# Antibody Fv design against a Pseudonocardiaceae zinc-finger domain-containing protein

A tryptophan, the first of an adjacent pair in a surface loop, is the landmark of this site on a zinc-finger domain-containing protein from Pseudonocardiaceae. The target sequence may represent just one domain, and the binder is an antibody Fv. Structures and effects on binding are all computed, reflecting a prediction model's assessment of the interface rather than any measurement.

Target sequence: MGPFRWQQAEGRRHAYHVEKTATPHPGIAFAALCGAEVTPEERDFIELSGWWHDPTCWSCDREWRVRAGFPDHDIPPLPKA

Starting Fv: VH: QVQLQQPGTDLVKPGASVKLSCKASGYIADDTSFHWVKQRPGQGLEWIGNIIPLSDKVNQNEKFKNKATLTVDKSSSTAYMHLSSLTSEDSAVYYCAIGLGQYIYWGQGTTLTVSS VL: DIVMTQSQKFMSTSVGDRVSVTCKASQNVGKSLAWYQQKPGQSPKALIYSASYRLSGVPDRFTGSGSGTDFTLTISDVQSEDLTEYFCEQSNQNPPTFGGGTKLEIK

The predicted pose of the binder on its target:
Amino acid sequence: MGPFRWQQAEGRRHAYHVEKTATPHPGIAFAALCGAEVTPEERDFIELSGWWHDPTCWSCDREWRVRAGFPDHDIPPLPKA
Amino acid sequence: QVQLQQPGTDLVKPGASVKLSCKASGYIADDTSFHWVKQRPGQGLEWIGNIIPLSDKVNQNEKFKNKATLTVDKSSSTAYMHLSSLTSEDSAVYYCAIGLGQYIYWGQGTTLTVSS
Amino acid sequence: DIVMTQSQKFMSTSVGDRVSVTCKASQNVGKSLAWYQQKPGQSPKALIYSASYRLSGVPDRFTGSGSGTDFTLTISDVQSEDLTEYFCEQSNQNPPTFGGGTKLEIK
Repeated sequence: MGPFRWQQAEGRRHAYHVEKTATPHPGIAFAALCGAEVTPEERDFIELSGWWHDPTCWSCDREWRVRAGFPDHDIPPLPKA
Repeated sequence: QVQLQQPGTDLVKPGASVKLSCKASGYIADDTSFHWVKQRPGQGLEWIGNIIPLSDKVNQNEKFKNKATLTVDKSSSTAYMHLSSLTSEDSAVYYCAIGLGQYIYWGQGTTLTVSS
Repeated sequence: DIVMTQSQKFMSTSVGDRVSVTCKASQNVGKSLAWYQQKPGQSPKALIYSASYRLSGVPDRFTGSGSGTDFTLTISDVQSEDLTEYFCEQSNQNPPTFGGGTKLEIK
């Protein structure tokens, strides 16, 4: 199991590294793998068994796959304009 | 490529039990969960529950509390659903699925037939 | 449990038309609503989540709208491969629940 987790914040699902980021808490900013600093709210910690609360941050997904060592063909390309 | 492998069919007698499997191949996230969904012909989809391999945490629809038991083998990345006391109401296609990043991956489903 | 109602089980349309599939929740689900497509003999495929966010690889002729209790999946310029079944799903509270489905058929 790798050291990455996902957290909803500011309308997106963001990834972070557990050893480099304190456990996310409502009202406290954390650094996401995409480079953004995002602050979750209370609603972002509601445990739902559905697929998505918010859209996935594309940059976090890509960066997560790069750092986790996915083969090049499984790494999403950069978004087009 | 991330893929979910499920057996295509299973035929069982009423009153028996069955253990359905879902093997993930490829990379998965640490907090990935395996979801199970039931589909009967003409009745749409019902969420059974999920299991998170990292913590063995299970969330389950109360409707299936006494019917389905979810487990996972972390070493083989295989999720299992045990269905007990089978009746004709349990005849359905059972899907497993996972979300990884911005994608959702579905197994092809196992068609379970409960018939005497 | 939150009941998701798709009032039309069948809808007739033609290639090139614009069609709207509706979904009603028995209580407020905010924007926690997804749309799925399912072709015969295949697993469901997610199209839209968070009411209006299109998943990667989904054609832009598919659009989702609504919030609260009333939701719509609109298909503009219907293609022959779109003539299949669509389901909504709420994930606002456990258990997630699905609509009964709407089949699009050739007129």

Numbering is sequential along each chain. Binder residues are marked VH or VL, and unmarked residues, such as the tryptophans W51 and W52, belong to the target. Each candidate is made from and compared with the baseline, the best design up to that point.

## 1. VL L55→K

With VL L55→K in CDR-L2, predicted affinity is essentially unchanged. The leucine only grazes W52, and the lysine finds no lasting partner. VL Y49 loses its contact with W52 and its hydrogen bond to the T56 backbone, at no apparent cost. The starting design remains the baseline.

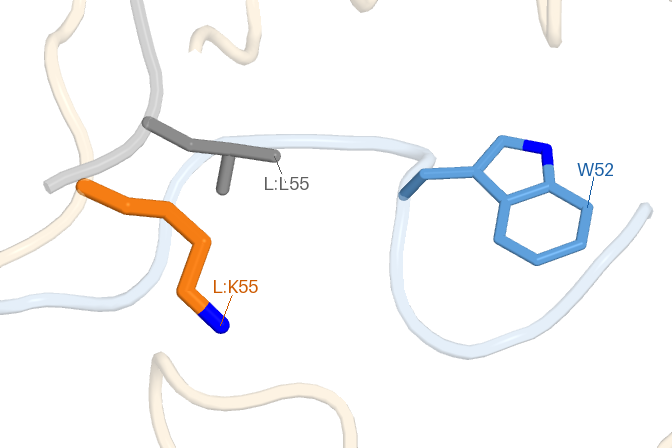
VL L55→K beside target W52, with the old side chain gray, the new one orange and target residues blue. Here and below, any dashes link polar atoms that lie close in one sampled model; the text counts only contacts that most of the models share.

## 2. VH Y27→H, D30→W and Q102→L

The combination of VH Y27→H, D30→W and Q102→L is expected to reduce affinity and is dropped. In the baseline's CDR-H1, VH Y27 rests against F70 and VH D30 forms a salt bridge with R5. In CDR-H3, VH Q102 hydrogen-bonds to D61. Tryptophan cannot supply that charge, nor leucine a polar side chain, but the candidate cannot be placed reliably and no single mutation can be blamed.

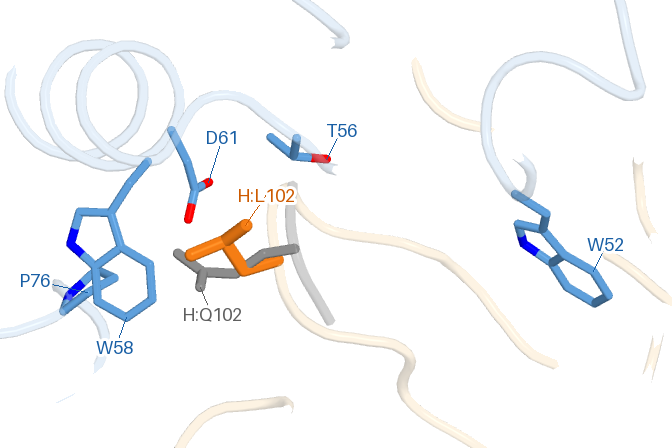
VH Q102→L with target W52, T56, W58, D61 and P76.

## 3. VH I98→P

VH I98→P scores far below the baseline and is discarded. The isoleucine, at the base of CDR-H3, only brushes W51, and the model is unsure how the mutant docks. Proline restricts the backbone and removes its amide hydrogen, so it may distort a loop that carries much of the interface.

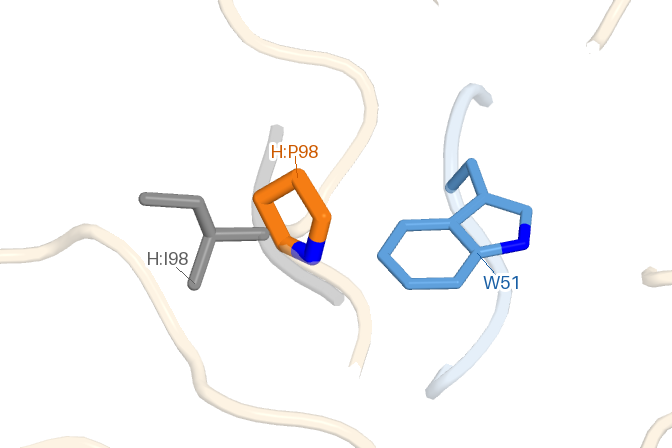
VH I98→P near target W51, with the variant superposed on the earlier design's pose.

## 4. VL Y49→F

The framework mutation VL Y49→F scores level with the baseline, which stays in place. The tyrosine lies against W52 and P55 and hydrogen-bonds to the T56 backbone. Phenylalanine lacks the hydroxyl and only skims W51 and W52, while VL S56 gains contact with W58. The hydrogen bond appears dispensable here, or the new contact offsets its loss.

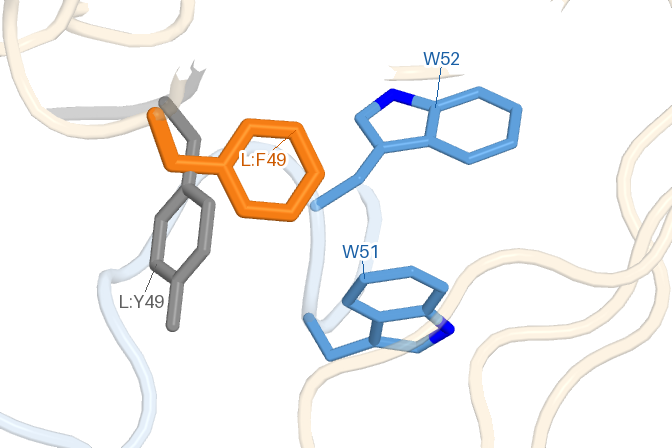
VL Y49→F near target W51 and W52, with the old binder superposed on the new pose.

## 5. VH A29→P, H35→R and I52→N

Together, VH A29→P, H35→R and I52→N are expected to enhance affinity. In CDR-H1, the proline keeps alanine's contact with W64, and the arginine, like the histidine, lies against W51 and hydrogen-bonds to the S49 backbone. In CDR-H2, VH N52 hydrogen-bonds to E47, where isoleucine had no regular partner.

VH N50 also gains a bond to the S49 backbone, while VH D30 and VH D31 lose theirs to G2 and W6. Better polar pairing around E47 and S49 may explain the gain, though no mutation is isolated. All three enter the baseline.

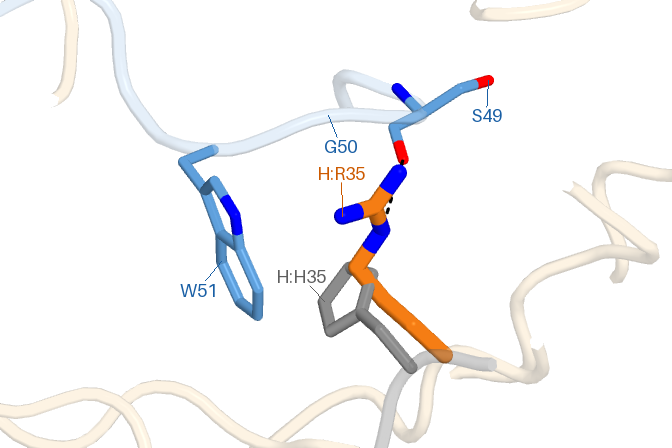
VH H35→R with target S49, G50 and W51.

## 6. VH Y105→L

VH Y105→L makes no real difference to predicted affinity and is not kept. This CDR-H3 tyrosine has only a glancing contact with R65, and leucine has none that persists. The ring seems to contribute little at this edge of the interface.

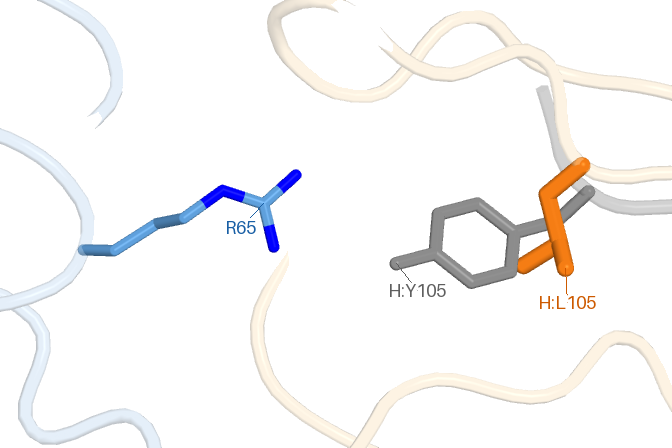
VH Y105→L near target R65.

## 7. VH G99→K, VH L100→F and VL S50→T

A candidate with VH G99→K, VH L100→F and VL S50→T scores below the baseline and is set aside. In CDR-H3, lysine settles against W51, which glycine hardly reaches, and phenylalanine meets W64 but lacks leucine's backbone hydrogen bond to R65. The CDR-L2 threonine keeps serine's bond to the H53 backbone, with its packing moving from H53 to P55.

The bonds from VH R35 to S49 and from the VH G101 backbone to R13 also disappear. The added bulk may cost more in hydrogen bonding than it returns in packing.

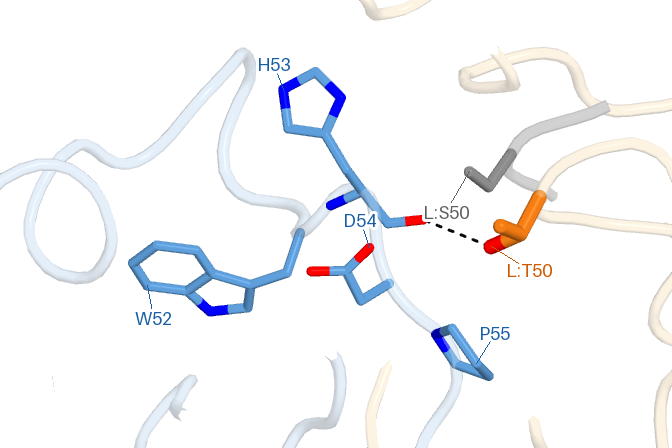
VL S50→T with target W52, H53, D54 and P55.

## 8. VH T32→N, S33→E and G99→R

VH T32→N, S33→E and G99→R are jointly expected to enhance affinity by a large margin. In CDR-H1, VH position 32 stays clear of the target, while the glutamate reaches W51 with a hydrogen bond that serine does not make. The CDR-H3 arginine lies against W51 and R13, despite sharing R13's positive charge.

The pose shifts. VH K57 gains a salt bridge with E47 and the VH Q1 backbone bonds to H73, while VL Y36 and VL Y49 lose their bonds to W51 and T56. Closer enclosure of W51 plausibly outweighs the repulsion, but the credit belongs to the set, which is carried forward.

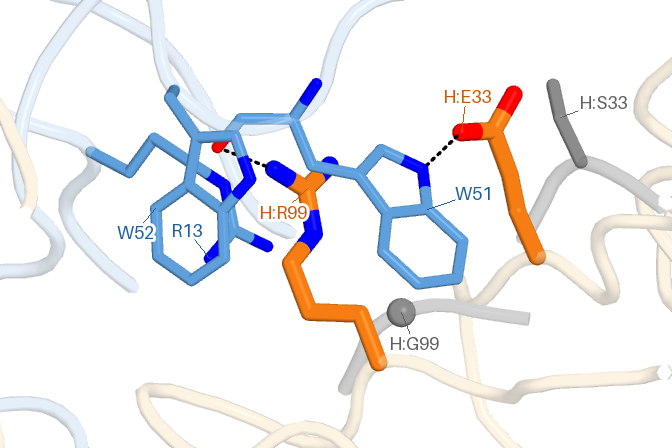
VH G99→R and VH S33→E with target R13, W51 and W52.

## 9. VL A34→I

VL A34→I in CDR-L1 is expected to reduce affinity sharply, so alanine stays. Both side chains contact W52. With isoleucine, however, VL L55 loses touch with W52 and VL S91 loses its hydrogen bond to the W51 backbone, although VH Q102 regains W58. The branched side chain probably crowds the space around W52.

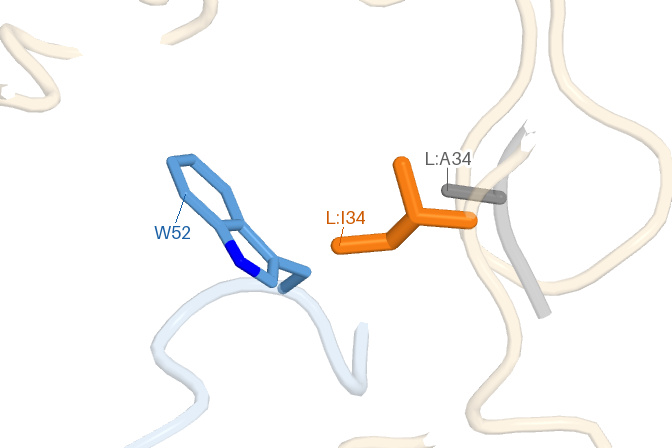
VL A34→I beside target W52.

## 10. VL A34→L

VL A34→L scores far below the baseline and is also rejected. Leucine still meets W52, but the hydrogen bonds from VH E33 to W51, VH R35 to S49 and VL Y36 to W52 are lost. Since two differently branched side chains both do poorly, size is the likely problem: extra bulk seems to unseat the tryptophan loop.

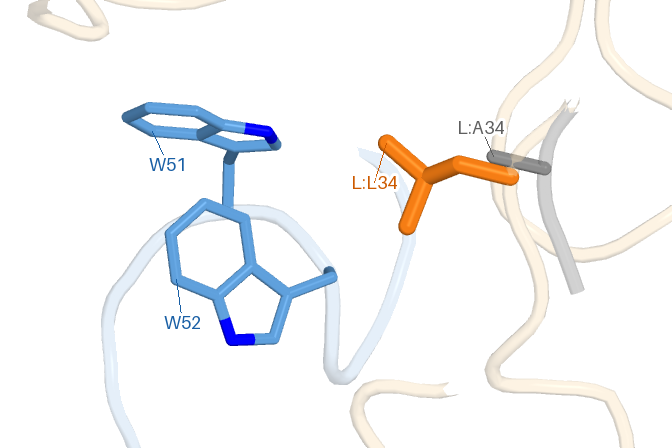
VL A34→L with target W51 and W52.

## 11. VH F34→H, VH Y105→S and VL S91→R

Combining VH F34→H, VH Y105→S and VL S91→R brings a large fall in predicted affinity, and the baseline holds. The two VH positions have marginal contact at most, before or after. In CDR-L3, serine lies against G50 and W52 and bonds to the backbone of both tryptophans. Arginine spreads more widely, bonding instead to H53 and the S49 backbone.

VH R35 moves from W51 to W52, and VH A97 loses W51. A displaced W51 may outweigh the new contacts, though the responsible mutation is unresolved.

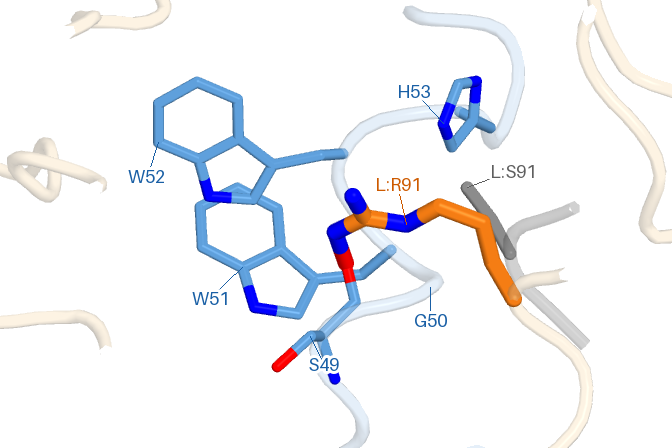
VL S91→R with target S49, G50, W51, W52 and H53.

## 12. VH A97→M, VH Y103→L and VL L55→N

The set VH A97→M, VH Y103→L and VL L55→N scores well below the baseline and goes no further. In CDR-H3, methionine contacts W52 where alanine contacts W51, and leucine keeps tyrosine's contact with R65 but not P76. The CDR-L2 asparagine loses leucine's contact with W52, and VL E89 no longer hydrogen-bonds to that residue. A poorer fit around the tryptophans is one possible cause.

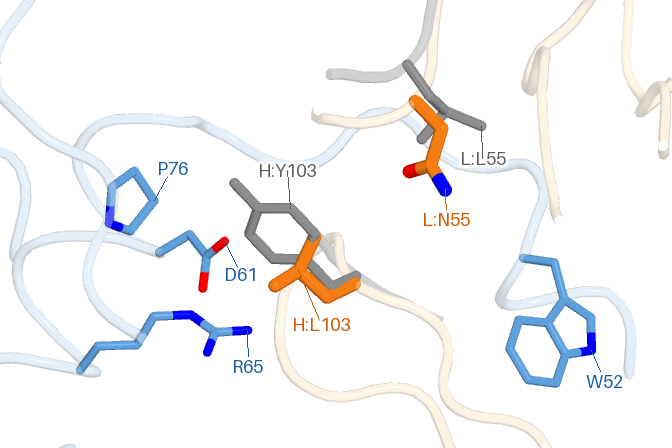
VH Y103→L and VL L55→N with target W52, D61, R65 and P76.

## 13. VH P29→G, F34→Y and N50→Y

With VH P29→G, F34→Y and N50→Y, affinity is expected to drop steeply, and none is retained. The two CDR-H1 positions hardly engage the target in either version. In CDR-H2, tyrosine trades asparagine's hydrogen bond to the S49 backbone for one to E47 and leans against S49. VH N59 loses its own bond to E47, while VL Y49 and VL N94 gain bonds to T56 and S49. These exchanges do not clearly explain so large a loss; a looser CDR-H1 might contribute.

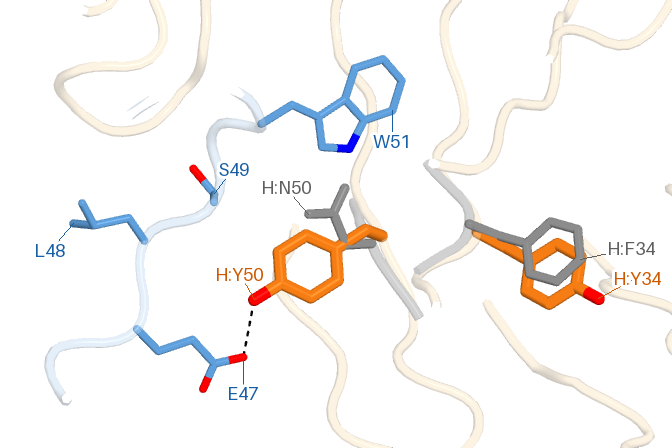
VH N50→Y and VH F34→Y with target E47, L48, S49 and W51.

## 14. VL L55→K

On the current baseline, VL L55→K is expected to enhance affinity and is adopted. Leucine and lysine both lie against W52, and VL S91 loses its bond to the W51 backbone, so the contacts do not explain the gain. The same mutation is neutral in candidate 1, where lysine does not engage W52. The shifted pose may now let its long, positively charged side chain interact favorably with the ring.

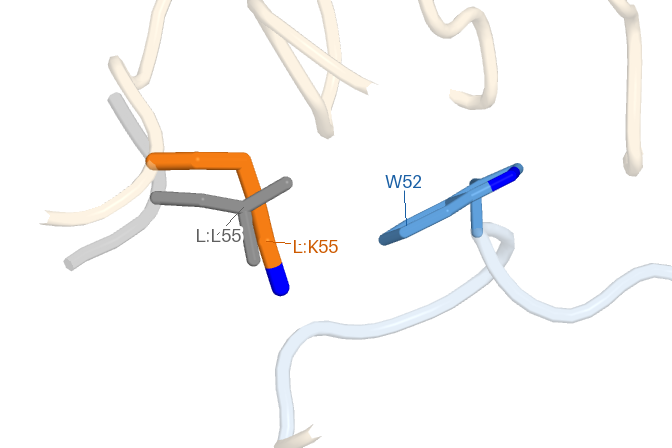
VL L55→K next to target W52.

## 15. VH R35→H, R99→A and Q102→R

Taken together, VH R35→H, R99→A and Q102→R score far below the baseline and are discarded. Histidine only brushes S49, giving up arginine's hydrogen bond there and its contact with W51. Alanine removes the like-charge pairing with R13, but also the packing against R13 and W51. VH R102 touches T56 and W58 yet lacks glutamine's bond to D61, despite its complementary charge.

The pose shifts, and VH E33 loses its bond to W51. Stripping W51 of these partners is a likely contributor.

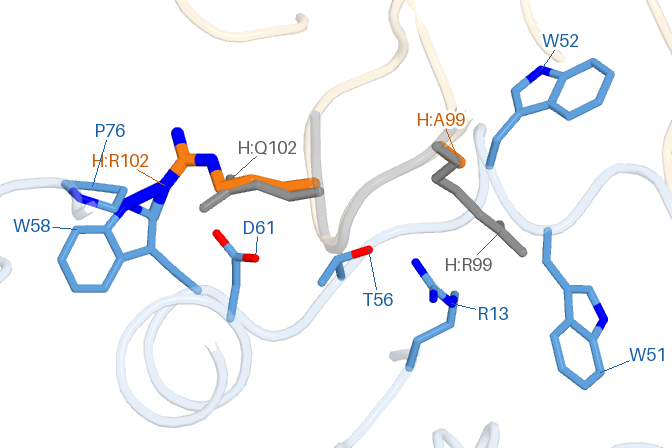
VH Q102→R and VH R99→A with target R13, W51, W52, T56, W58, D61 and P76.

## 16. VH Y27→W

VH Y27→W is expected to reduce affinity, so tyrosine remains. This CDR-H1 residue hydrogen-bonds to the A68 backbone and lies along A68, G69, F70 and P71. Tryptophan holds none of these contacts, and a new one between VH D30 and G2 does not compensate. The patch appears to suit tyrosine's size and hydroxyl.

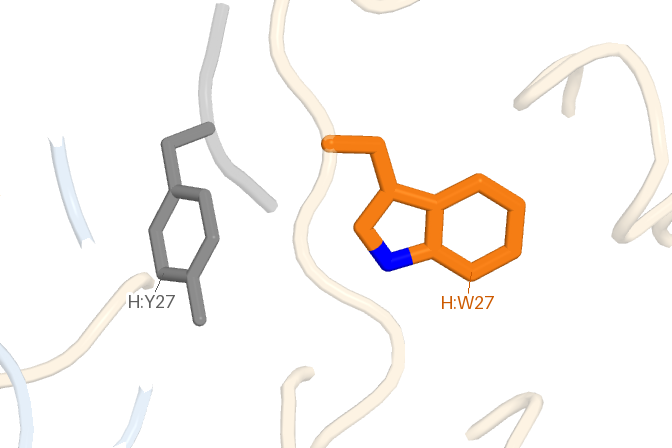
VH Y27→W, with the old binder superposed on the new pose and no target residue near enough to draw.

## 17. VH L100→V, VL K55→L and VL S91→M

VH L100→V, VL K55→L and VL S91→M together score far below the baseline and are not kept. Valine preserves the backbone bond to R65 and adds contact with W64, but the restored leucine loses lysine's contact with W52. Methionine still touches W52, without serine's bond to its backbone or contacts with G50 and H53. VH Y27 also loses A68 and G69, as VH I28 moves onto G69 and F70. Weaker support for W52 may matter, though the effects cannot be separated.

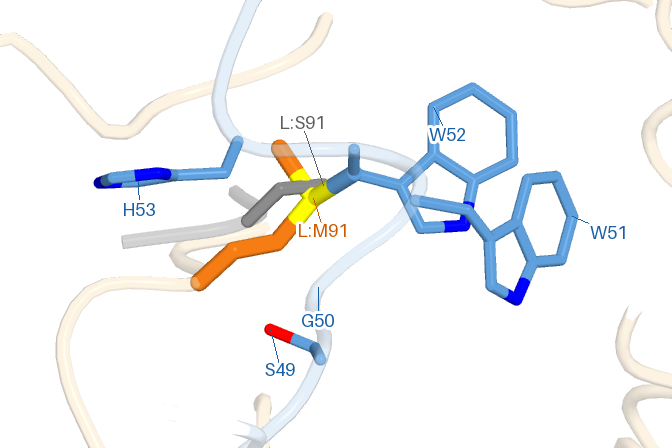
VL S91→M with target S49, G50, W51, W52 and H53.

## The resulting design

Candidate 14 is the best overall, with a confidently modelled interface and a score far above the starting design. It carries VH A29→P, T32→N, S33→E, H35→R, I52→N and G99→R, plus VL L55→K.

Final Fv: VH: QVQLQQPGTDLVKPGASVKLSCKASGYIPDDNEFRWVKQRPGQGLEWIGNINPLSDKVNQNEKFKNKATLTVDKSSSTAYMHLSSLTSEDSAVYYCAIRLGQYIYWGQGTTLTVSS VL: DIVMTQSQKFMSTSVGDRVSVTCKASQNVGKSLAWYQQKPGQSPKALIYSASYRKSGVPDRFTGSGSGTDFTLTISDVQSEDLTEYFCEQSNQNPPTFGGGTKLEIK

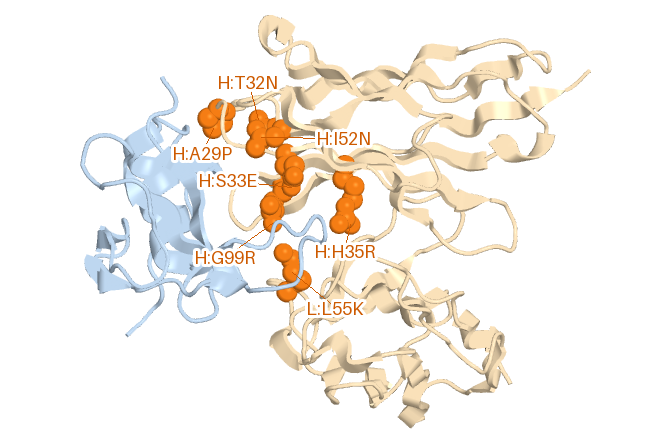
The whole final complex, with the target pale blue, the binder pale orange and side chains that differ from the start as orange spheres.

## What the target wants from a binder

The predictions favor a close fit around both tryptophans. W51 is held by a hydrogen bond from VH E33, the long arginines VH R35 and R99, and the compact VH A97, although the charged residues are tested only in combinations. W52 sits among VL A34, Y36, Y49, K55, E89 and S91. Here the single mutations favor small alanine at VL 34 and, once W52 is in reach, lysine over leucine at VL 55.

Around this core, the favored design offers polar partners: VH R35, VH N50 and VL N94 for the S49 backbone, VH K57 and VH N59 for E47, and VH Q102 for D61. The CDR-H3 backbone bonds to R13 and R65, and tyrosine at VH 27 covers A68 through P71. VH 105 tolerates leucine, and VL 49 tolerates phenylalanine in the starting pose.

The predictions argue against bulk at VL 34, proline at VH 98 and tryptophan at VH 27. Larger side chains at VL 91, VH 97 and VH 50 are also suspect, though seen only alongside other mutations. Added contacts are a poor guide on this target when they come at the cost of those that seat W51 and W52.